# Swapping side chains in a minibinder against PAI 1

The target is protease synthase and sporulation negative regulatory protein PAI 1, from Planctomycetia.

Target sequence: MVQAHTTRAKGNTGVEKIMVAIRIADAGDAGALAELGRRTFHDTFAAYNRPEDMDAYMNEAFSAERISAEIREPGAVYLVAEASLKVIGFARIAPAAPPACITGPAPVRLAKLYVSTDTIGSGVGAALMRAGIEWAKGAGHETLWLGVWEHNHRAKAFYTRWGFVPVGAETFRLGSDDQSDVLMQLVLSEGGG

Starting binder: MTLEEVKRKAEEKAREIIKRHPGKVKQVSLIILPGKDGDEYVVNIFIEFNDGKVRARLKLKRR

Folding the sequences together gives this model.
């Protein structure tokens, strides 16, 4: 990760630079989400996987056509983080059959959480998480669960700070290669009691 | 009211908050989600300060 490359910016002090909006995606977002998804996935995993496995996964999971269909899926949502008219992050929450180790009531999966590498440490991930929790509660869910690559220590630390607890593991397939994910859950009750 | 109108009003509110705390705000997050009762949107505003503190400001859509 490249936090050390950040230099201080001078002469550009507009309020717009510290403001991020989180909203629900629409059909017009599919291209930008596909591109950001491919770029951030590549930046996270490329050093650890064969190029052909990376290409196969990215072409399948982050096509504009696939994202467009996912935007329309009932019971699911894409949340978009937008700053200065640019998409700089996104999250997907979708129903999925929970593994047995997910024991919380009314579960829903946080399937994707991606933030542009230029904005790591800026609070965009936290904003997406807050919006995801609010969306999930409004949709009647009481538990948010996810899988995170076992070696993605930054992401695991982020989820732990939000109160997610590890509850199990599963295999994640990337092209022809198998990876191990930690399964984590967060029970959402107690918010408004 | 459209998403763009709601966003513009929320941005105006955020600018007021930043102005009241000169030099102290690291980021403002505007969370804009659909309302439940046929109202179009609910906006929640979160303010992160340079010292790491976060303040939440709940804003109901009846505005």
């Amino acid at each position: 990760m490249v936090q050390a490359h950040t230099t201080r910016a001078k002469g550009n002090t507009g309020v717009e630079k510290i403001m991020v909006a989180i909203r629900i995606a629409d059909a017009g977002d599919a291209g930008a989400l596909a591109e950001l998804g491919r770029r951030t996935f590549h930046d996270t995993f490329a050093a650890y996987n064969r190029p052909e496995d990376m290409d196969a996964y990215m072409n399948e999971a982050f096509s504009a056509e696939r994202i467009s269909a996912e935007i329309r899926e009932p019971g699911a949502v894409y949340l978009v983080a937008e700053a200065s008219l640019k998409v700089i992050g996104f999250a997907r929450i979708a129903p999925a059959a929970p593994p047995a180790c997910i024991t919380g009531p009314a579960p829903v999966r946080l399937a994707k959480l991606y933030v542009s590498t230029d904005t790591i440490g800026s609070g965009v991930g936290a904003a997406l998480m807050r919006a995801g929790i609010e969306w999930a509660k409004g949709a009647g869910h009481e538990t948010l669960w996810l899988g995170v690559w076992e070696h993605n220590h930054r992401a695991k630390a982020f989820y732990t700070r939000w109160g997610f607890v590890p509850v199990g593991a599963e295999t994640f397939r990337l092209g022809s290669d198998d990876q191990s994910d930690v399964l984590m859950q967060l029970v959402l009750s107690e918010g408004g009691g | 009211m459209t998403l763009e109108e709601v966003k513009r009003k929320a941005e105006e509110k955020a600018r007021e908050i930043i102005k009241r705390h000169p030099g102290k705000v690291k980021q403002v997050s505007l969370i804009i989600l659909p309302g439940k009762d046929g109202d179009e949107y609910v906006v929640n505003i979160f303010i992160e300060f340079n010292d790491g503190k976060v303040r939440a400001r709940l804003k109901l859509k009846r505005r």

All structures and binding effects described here were predicted by a model, and none was measured in an experiment.

## Helix 1 and its neighbours

Trial 1 predicted that with K7W+V25P built into the binder, the target would find it an essentially unchanged partner. In helix 1, K7 had rested against target A21 and formed a salt bridge with target E82. Tryptophan kept the first contact and reached target R23, but gave up the charge pair. In the loop after the helix, proline touched target I18 as valine had. The starting sequence remained the working design.

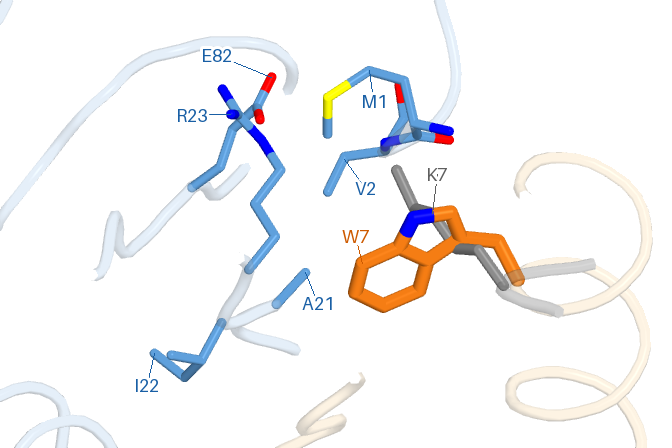
K7W near target A21, R23 and E82, with the old side chain gray, the new one orange and target residues blue. In every panel, a dashed line is a polar contact in that particular model; some don't hold up in repeat predictions, and the text doesn't count them.

In trial 2, the model suggested that L3R+I31Q left affinity far lower. In helix 1, R3 gained a salt bridge to target D26 and a hydrogen bond to the backbone of target I24, but sat near the positive target R23. On strand 1, I31 had nestled against target I22, R130 and A131, whereas glutamine kept only A131. Binder L33 also lost target I24 and W135. Charge repulsion, poorer hydrophobic contact or both may have been responsible, and the pair was dropped.

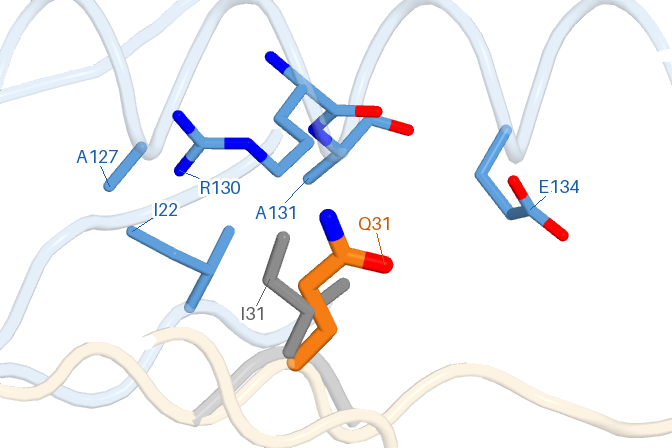
I31Q among target I22, R130, A131 and E134.

K7F, in trial 3, weakened predicted binding and was discarded. Phenylalanine still lay against target A21 but could not pair with target E82, which suggests that the salt bridge mattered. Trial 1 had lost it too, though there the added R23 contact or the proline may have compensated.

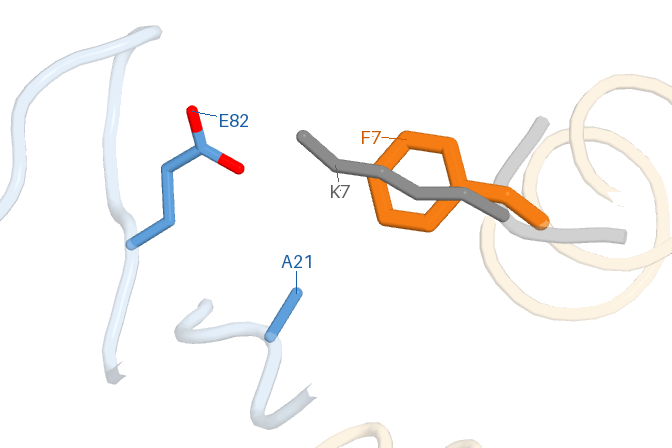
K7F beside target A21 and E82.

With L3Y installed in trial 4, the target was expected to find the binder a tighter partner. Leucine had only grazed target R23, while tyrosine lay against it and hydrogen-bonded to target E82. An uncharged ring tipped with a hydroxyl probably suits this spot because it can serve both the arginine and the glutamate. L3Y entered the working design.

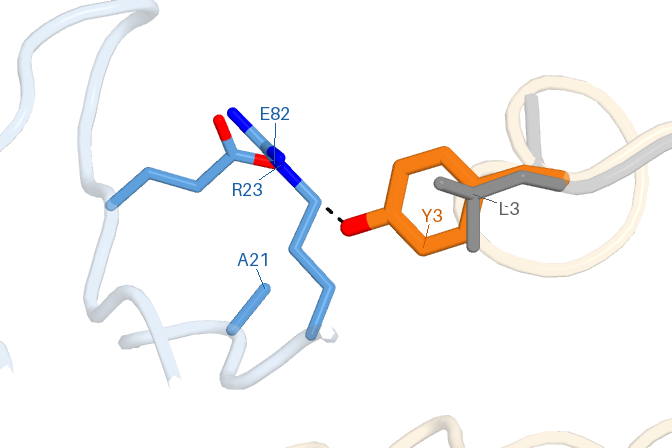
L3Y with target A21, R23 and E82.

## Across the binder's sheet

For trial 5, the model left affinity about where it was after V28A. This strand 1 residue made backbone hydrogen bonds with target I18 and V20 both before and after. Such bonds need no particular side chain, which likely explains the tolerance. Valine stayed.

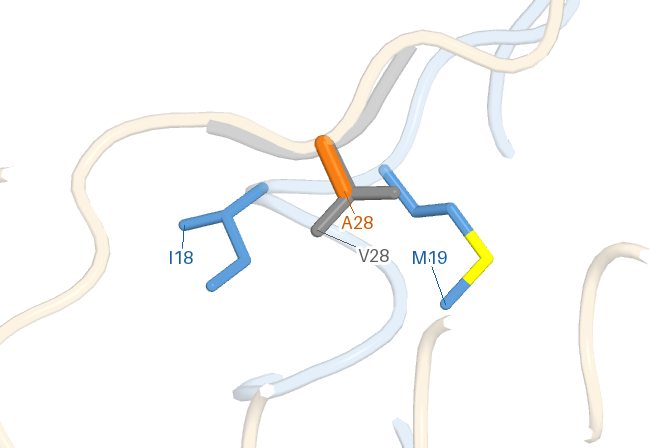
V28A next to target I18 and M19.

V28I+N44H, in trial 6, had no appreciable effect on computed binding. I28 preserved the same backbone pairing. On strand 2, histidine leaned against target E134, which asparagine had only brushed, and binder S29 settled against target A127. The added contact brought no evident benefit, and neither swap was kept.

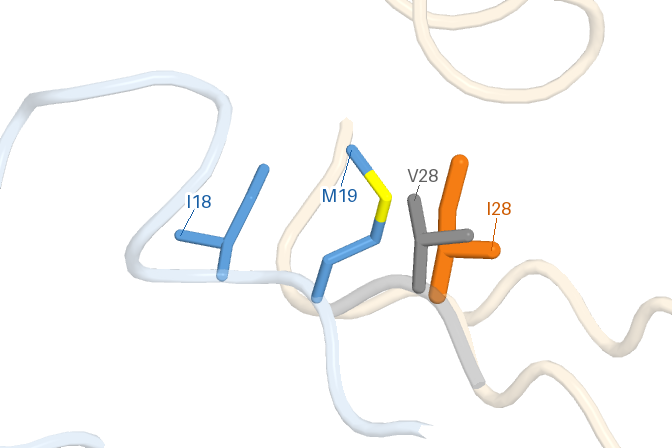
V28I alongside target I18 and M19.

Given V54I in trial 7, the binder was predicted to be much the same partner for the target. On strand 3, valine had contacted target R130, and the larger isoleucine only skimmed it. That contact seemed to count for little, and the working design was left alone.

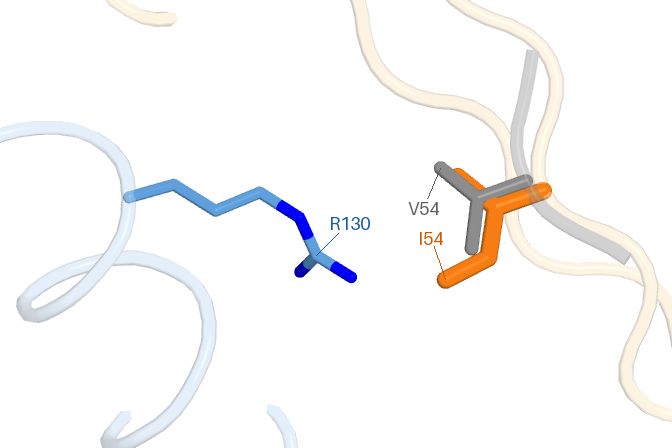
V54I near target R130.

The model suggested in trial 8 that S29A left affinity roughly level. Serine, on strand 1, had been in marginal contact with target V20 and A127. Alanine made a firmer nonpolar contact with A127, while binder E11 came near the similarly charged target E16. These small changes may have cancelled or simply mattered little, and the swap was not adopted.

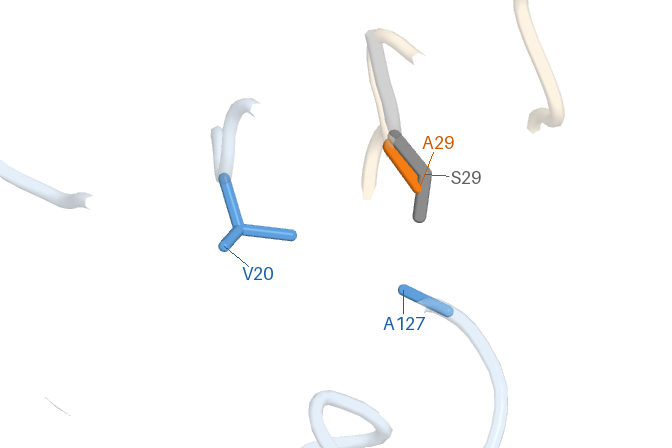
S29A with target V20 and A127.

Y41W+F46Y, both on strand 2, improved predicted binding in trial 9. Position 41 had no steady contact with the target in either form. At position 46, the ring stayed against target R130 and the new hydroxyl hydrogen-bonded to target E134, although binder I18 lost touch with target V15. The new bond is the likeliest explanation, but neither swap was tested alone. Both joined L3Y in the working design.

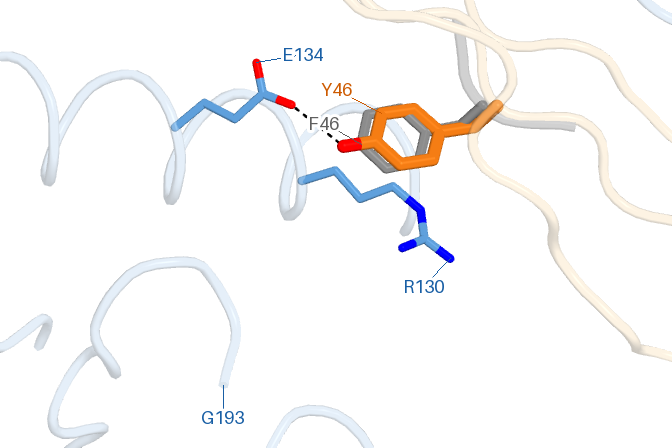
F46Y beside target R130 and E134.

## Strand 1 and the loop leading into it

With K7H+I31Y in trial 10, the target was predicted to find the binder a looser partner. H7 kept target A21 but lost the salt bridge to target E82. Y31 added contact with target A127 and a hydrogen bond to its backbone, yet no longer touched target E134. Binder N44 and Y46 both lost hydrogen bonds to that glutamate, and binder L33 lost target W135. Either swap could have done the damage, and both were rejected.

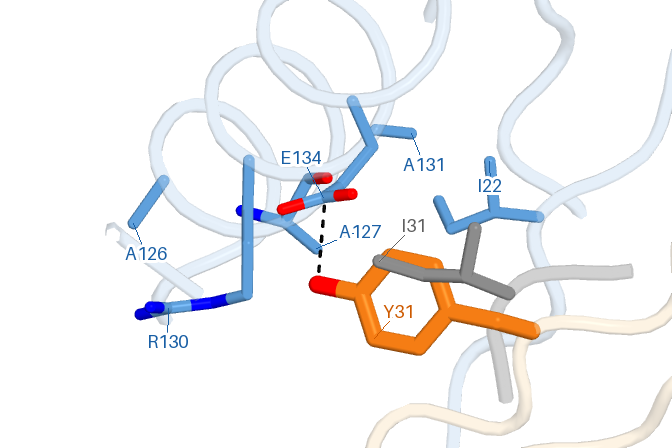
I31Y among target I22, A127, R130, A131 and E134.

In trial 11, modelled affinity stayed about where it was with K24R. Neither side chain made lasting contact with the target from this loop position, and the charge was the same. Lysine was retained.

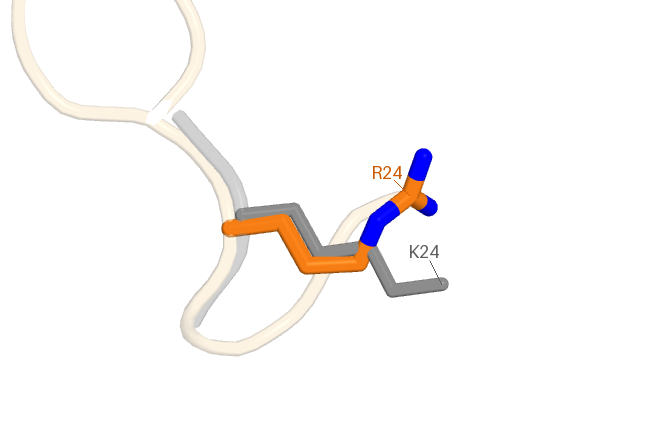
K24R, with no target residue close enough to be drawn.

I31W, in trial 12, greatly weakened predicted binding and was dropped. Tryptophan still met target I22, A131 and E134 but lost R130. Binder L33 parted from target W135, binder N44 lost its bond to target E134, and binder K7 left target A21. Helix 1 gained contacts with target V15 and E16, evidently too little to compensate. The large, rigid ring probably fitted poorly here and disturbed its neighbours.

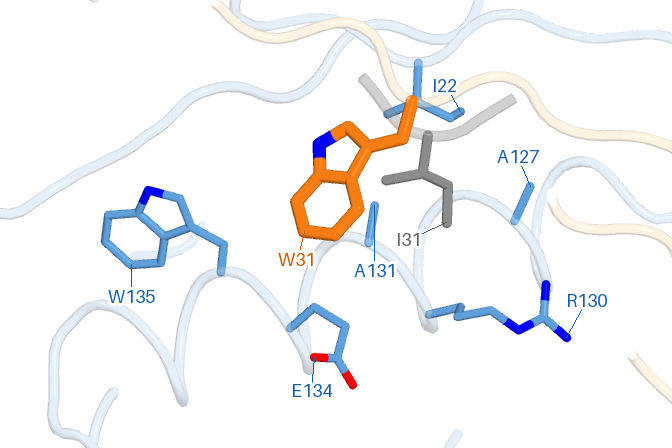
I31W with target I22, R130, A131, E134 and W135.

Carrying G23D in trial 13, the binder was expected to be a practically unchanged partner. Neither residue engaged the target steadily from the loop. Elsewhere, binder R15 gained a salt bridge to target E16 and binder I18 regained target V15, while binder A14 lost target M19. This reshuffling brought no clear advantage, so glycine stayed.

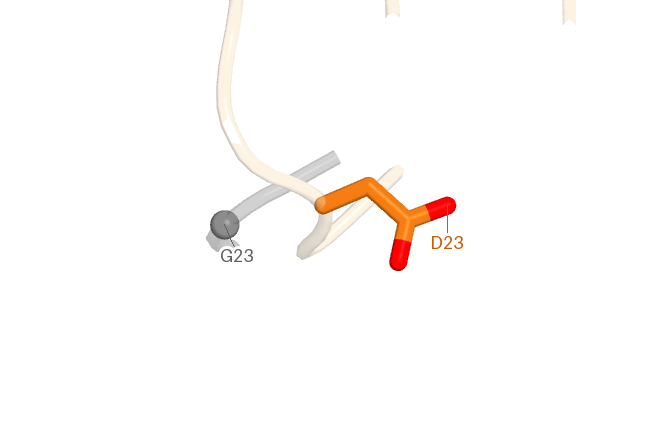
G23D, with the old binder laid onto the new pose and no target residue near enough to be drawn.

For trial 14, the model put affinity far lower after L30I+I32K. Both strand 1 positions kept their backbone hydrogen bonds, but I30 lost leucine's side-chain contacts with target M19 and A21. In helix 1, Y3 lost target R23 and E82, and K7 lost target A21. Branching closer to the backbone at 30, or a charge replacing a hydrophobe at 32, may have unsettled the helix. Intact strand pairing was apparently not enough, and the pair was discarded.

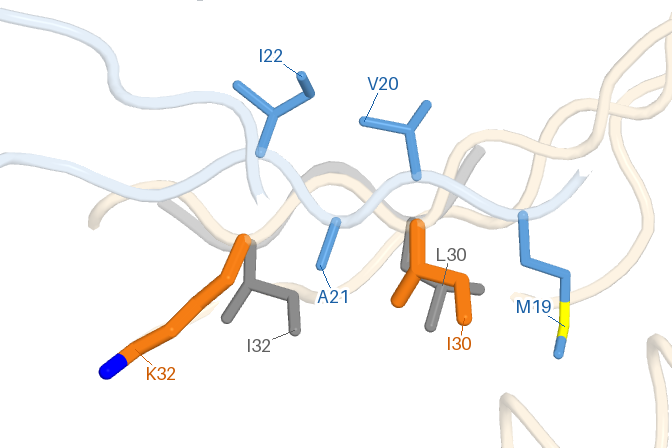
L30I+I32K along target M19, V20, A21 and I22.

I31R+Y46E, in trial 15, made little difference to predicted binding. R31 kept isoleucine's contacts with target I22, R130, A131 and E134 and added a salt bridge to E134, at the price of lying near the positive R130. E46 traded tyrosine's ring contact and hydrogen bond for a salt bridge with target R130. Arginine's flexible hydrocarbon stem may have stood in for isoleucine, with E46 easing the repulsion. The working design did not change.

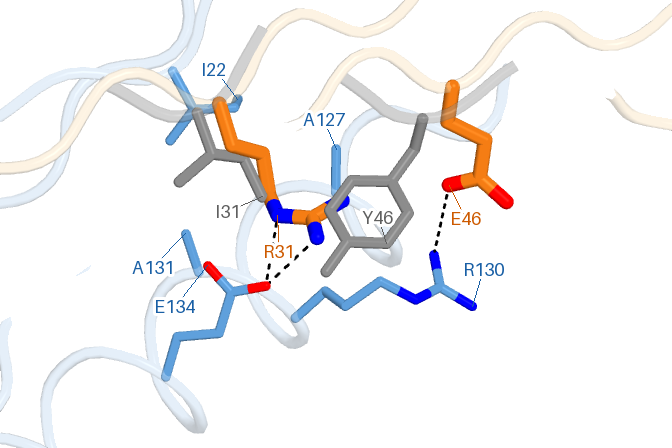
I31R+Y46E around target I22, R130, A131 and E134.

## The loops and the middle of helix 1

With V25P alone in trial 16, the target was predicted to find the binder a tighter partner. In the working design, V25 no longer had a steady target contact, whereas proline rested against target I18. Binder V28 also met that residue and binder I18 regained target V15, though binder A14 lost target M19. Proline may have stiffened the loop in a useful shape, which would suggest that K7W masked its benefit in trial 1. V25P was carried forward.

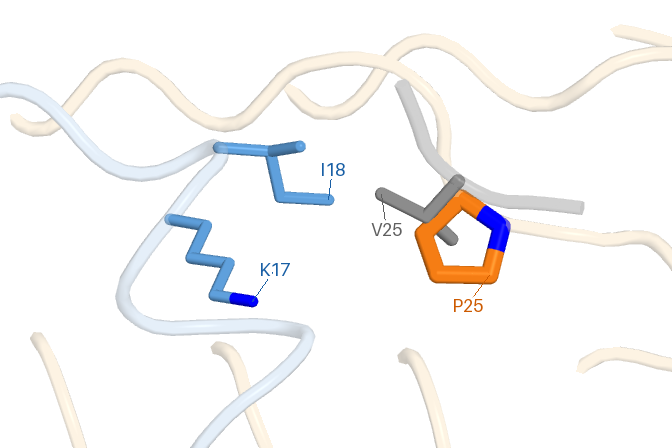
V25P beside target K17 and I18.

The model suggested that D51N, in trial 17, left affinity about the same. This loop position had no persistent target contact with or without its negative charge, and the swap was not kept.

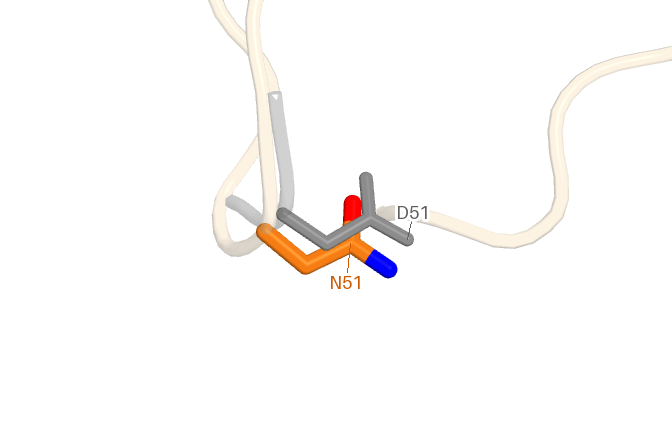
D51N, with no target residue within drawing range.

E11D, in trial 18, had essentially no effect on computed binding. The shorter acid still touched target M19 from helix 1, so the extra length seemed unimportant. Glutamate remained.

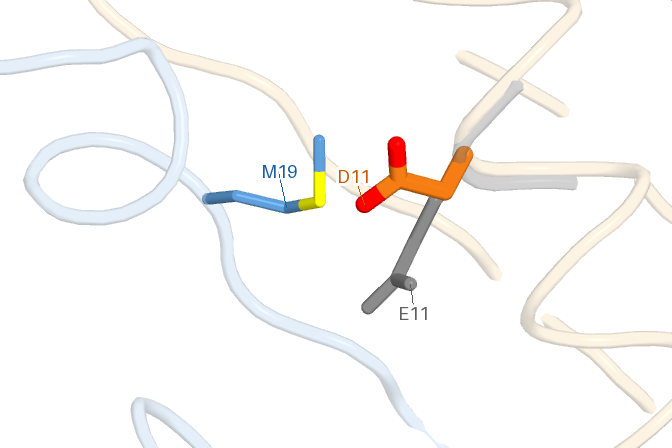
E11D next to target M19.

## What this target wants from a binder

The best design carried L3Y+V25P+Y41W+F46Y. It was predicted to bind far better than the start, with a confidently modelled interface.

Final binder: MTYEEVKRKAEEKAREIIKRHPGKPKQVSLIILPGKDGDEWVVNIYIEFNDGKVRARLKLKRR

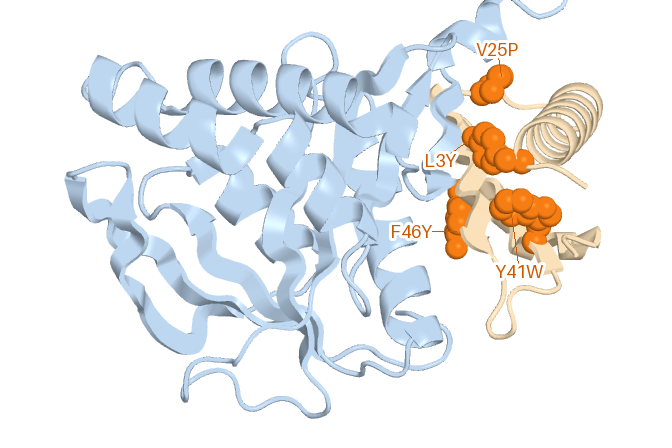
The whole final complex, with the target pale blue, the binder pale orange and side chains that differ from the start as orange spheres.

The predictions favor a binder strand whose positions 28, 30 and 32 pair with the backbone of target I18, V20 and I22. Hydrophobic side chains back this up: binder L30 against target M19 and A21, I31 against target I22, R130, A131 and E134, and L33 against target I24 and W135.

Around that strand, they favor tyrosine where the target presents an arginine beside a glutamate. Binder Y3 served target R23 and E82, and Y46, introduced together with W41, served target R130 and E134. They also favor lysine at binder position 7 to pair with target E82, and proline at 25 against target I18.

The clearest swaps to avoid are I31W and K7F. L3R+I31Q, K7H+I31Y and L30I+I32K were also disfavored, though only tested as pairs, while arginine at 31 was tolerated alongside E46. Modest changes at binder positions 11, 28, 29 and 54, or at loop positions 23, 24 and 51, offered no clear predicted gain.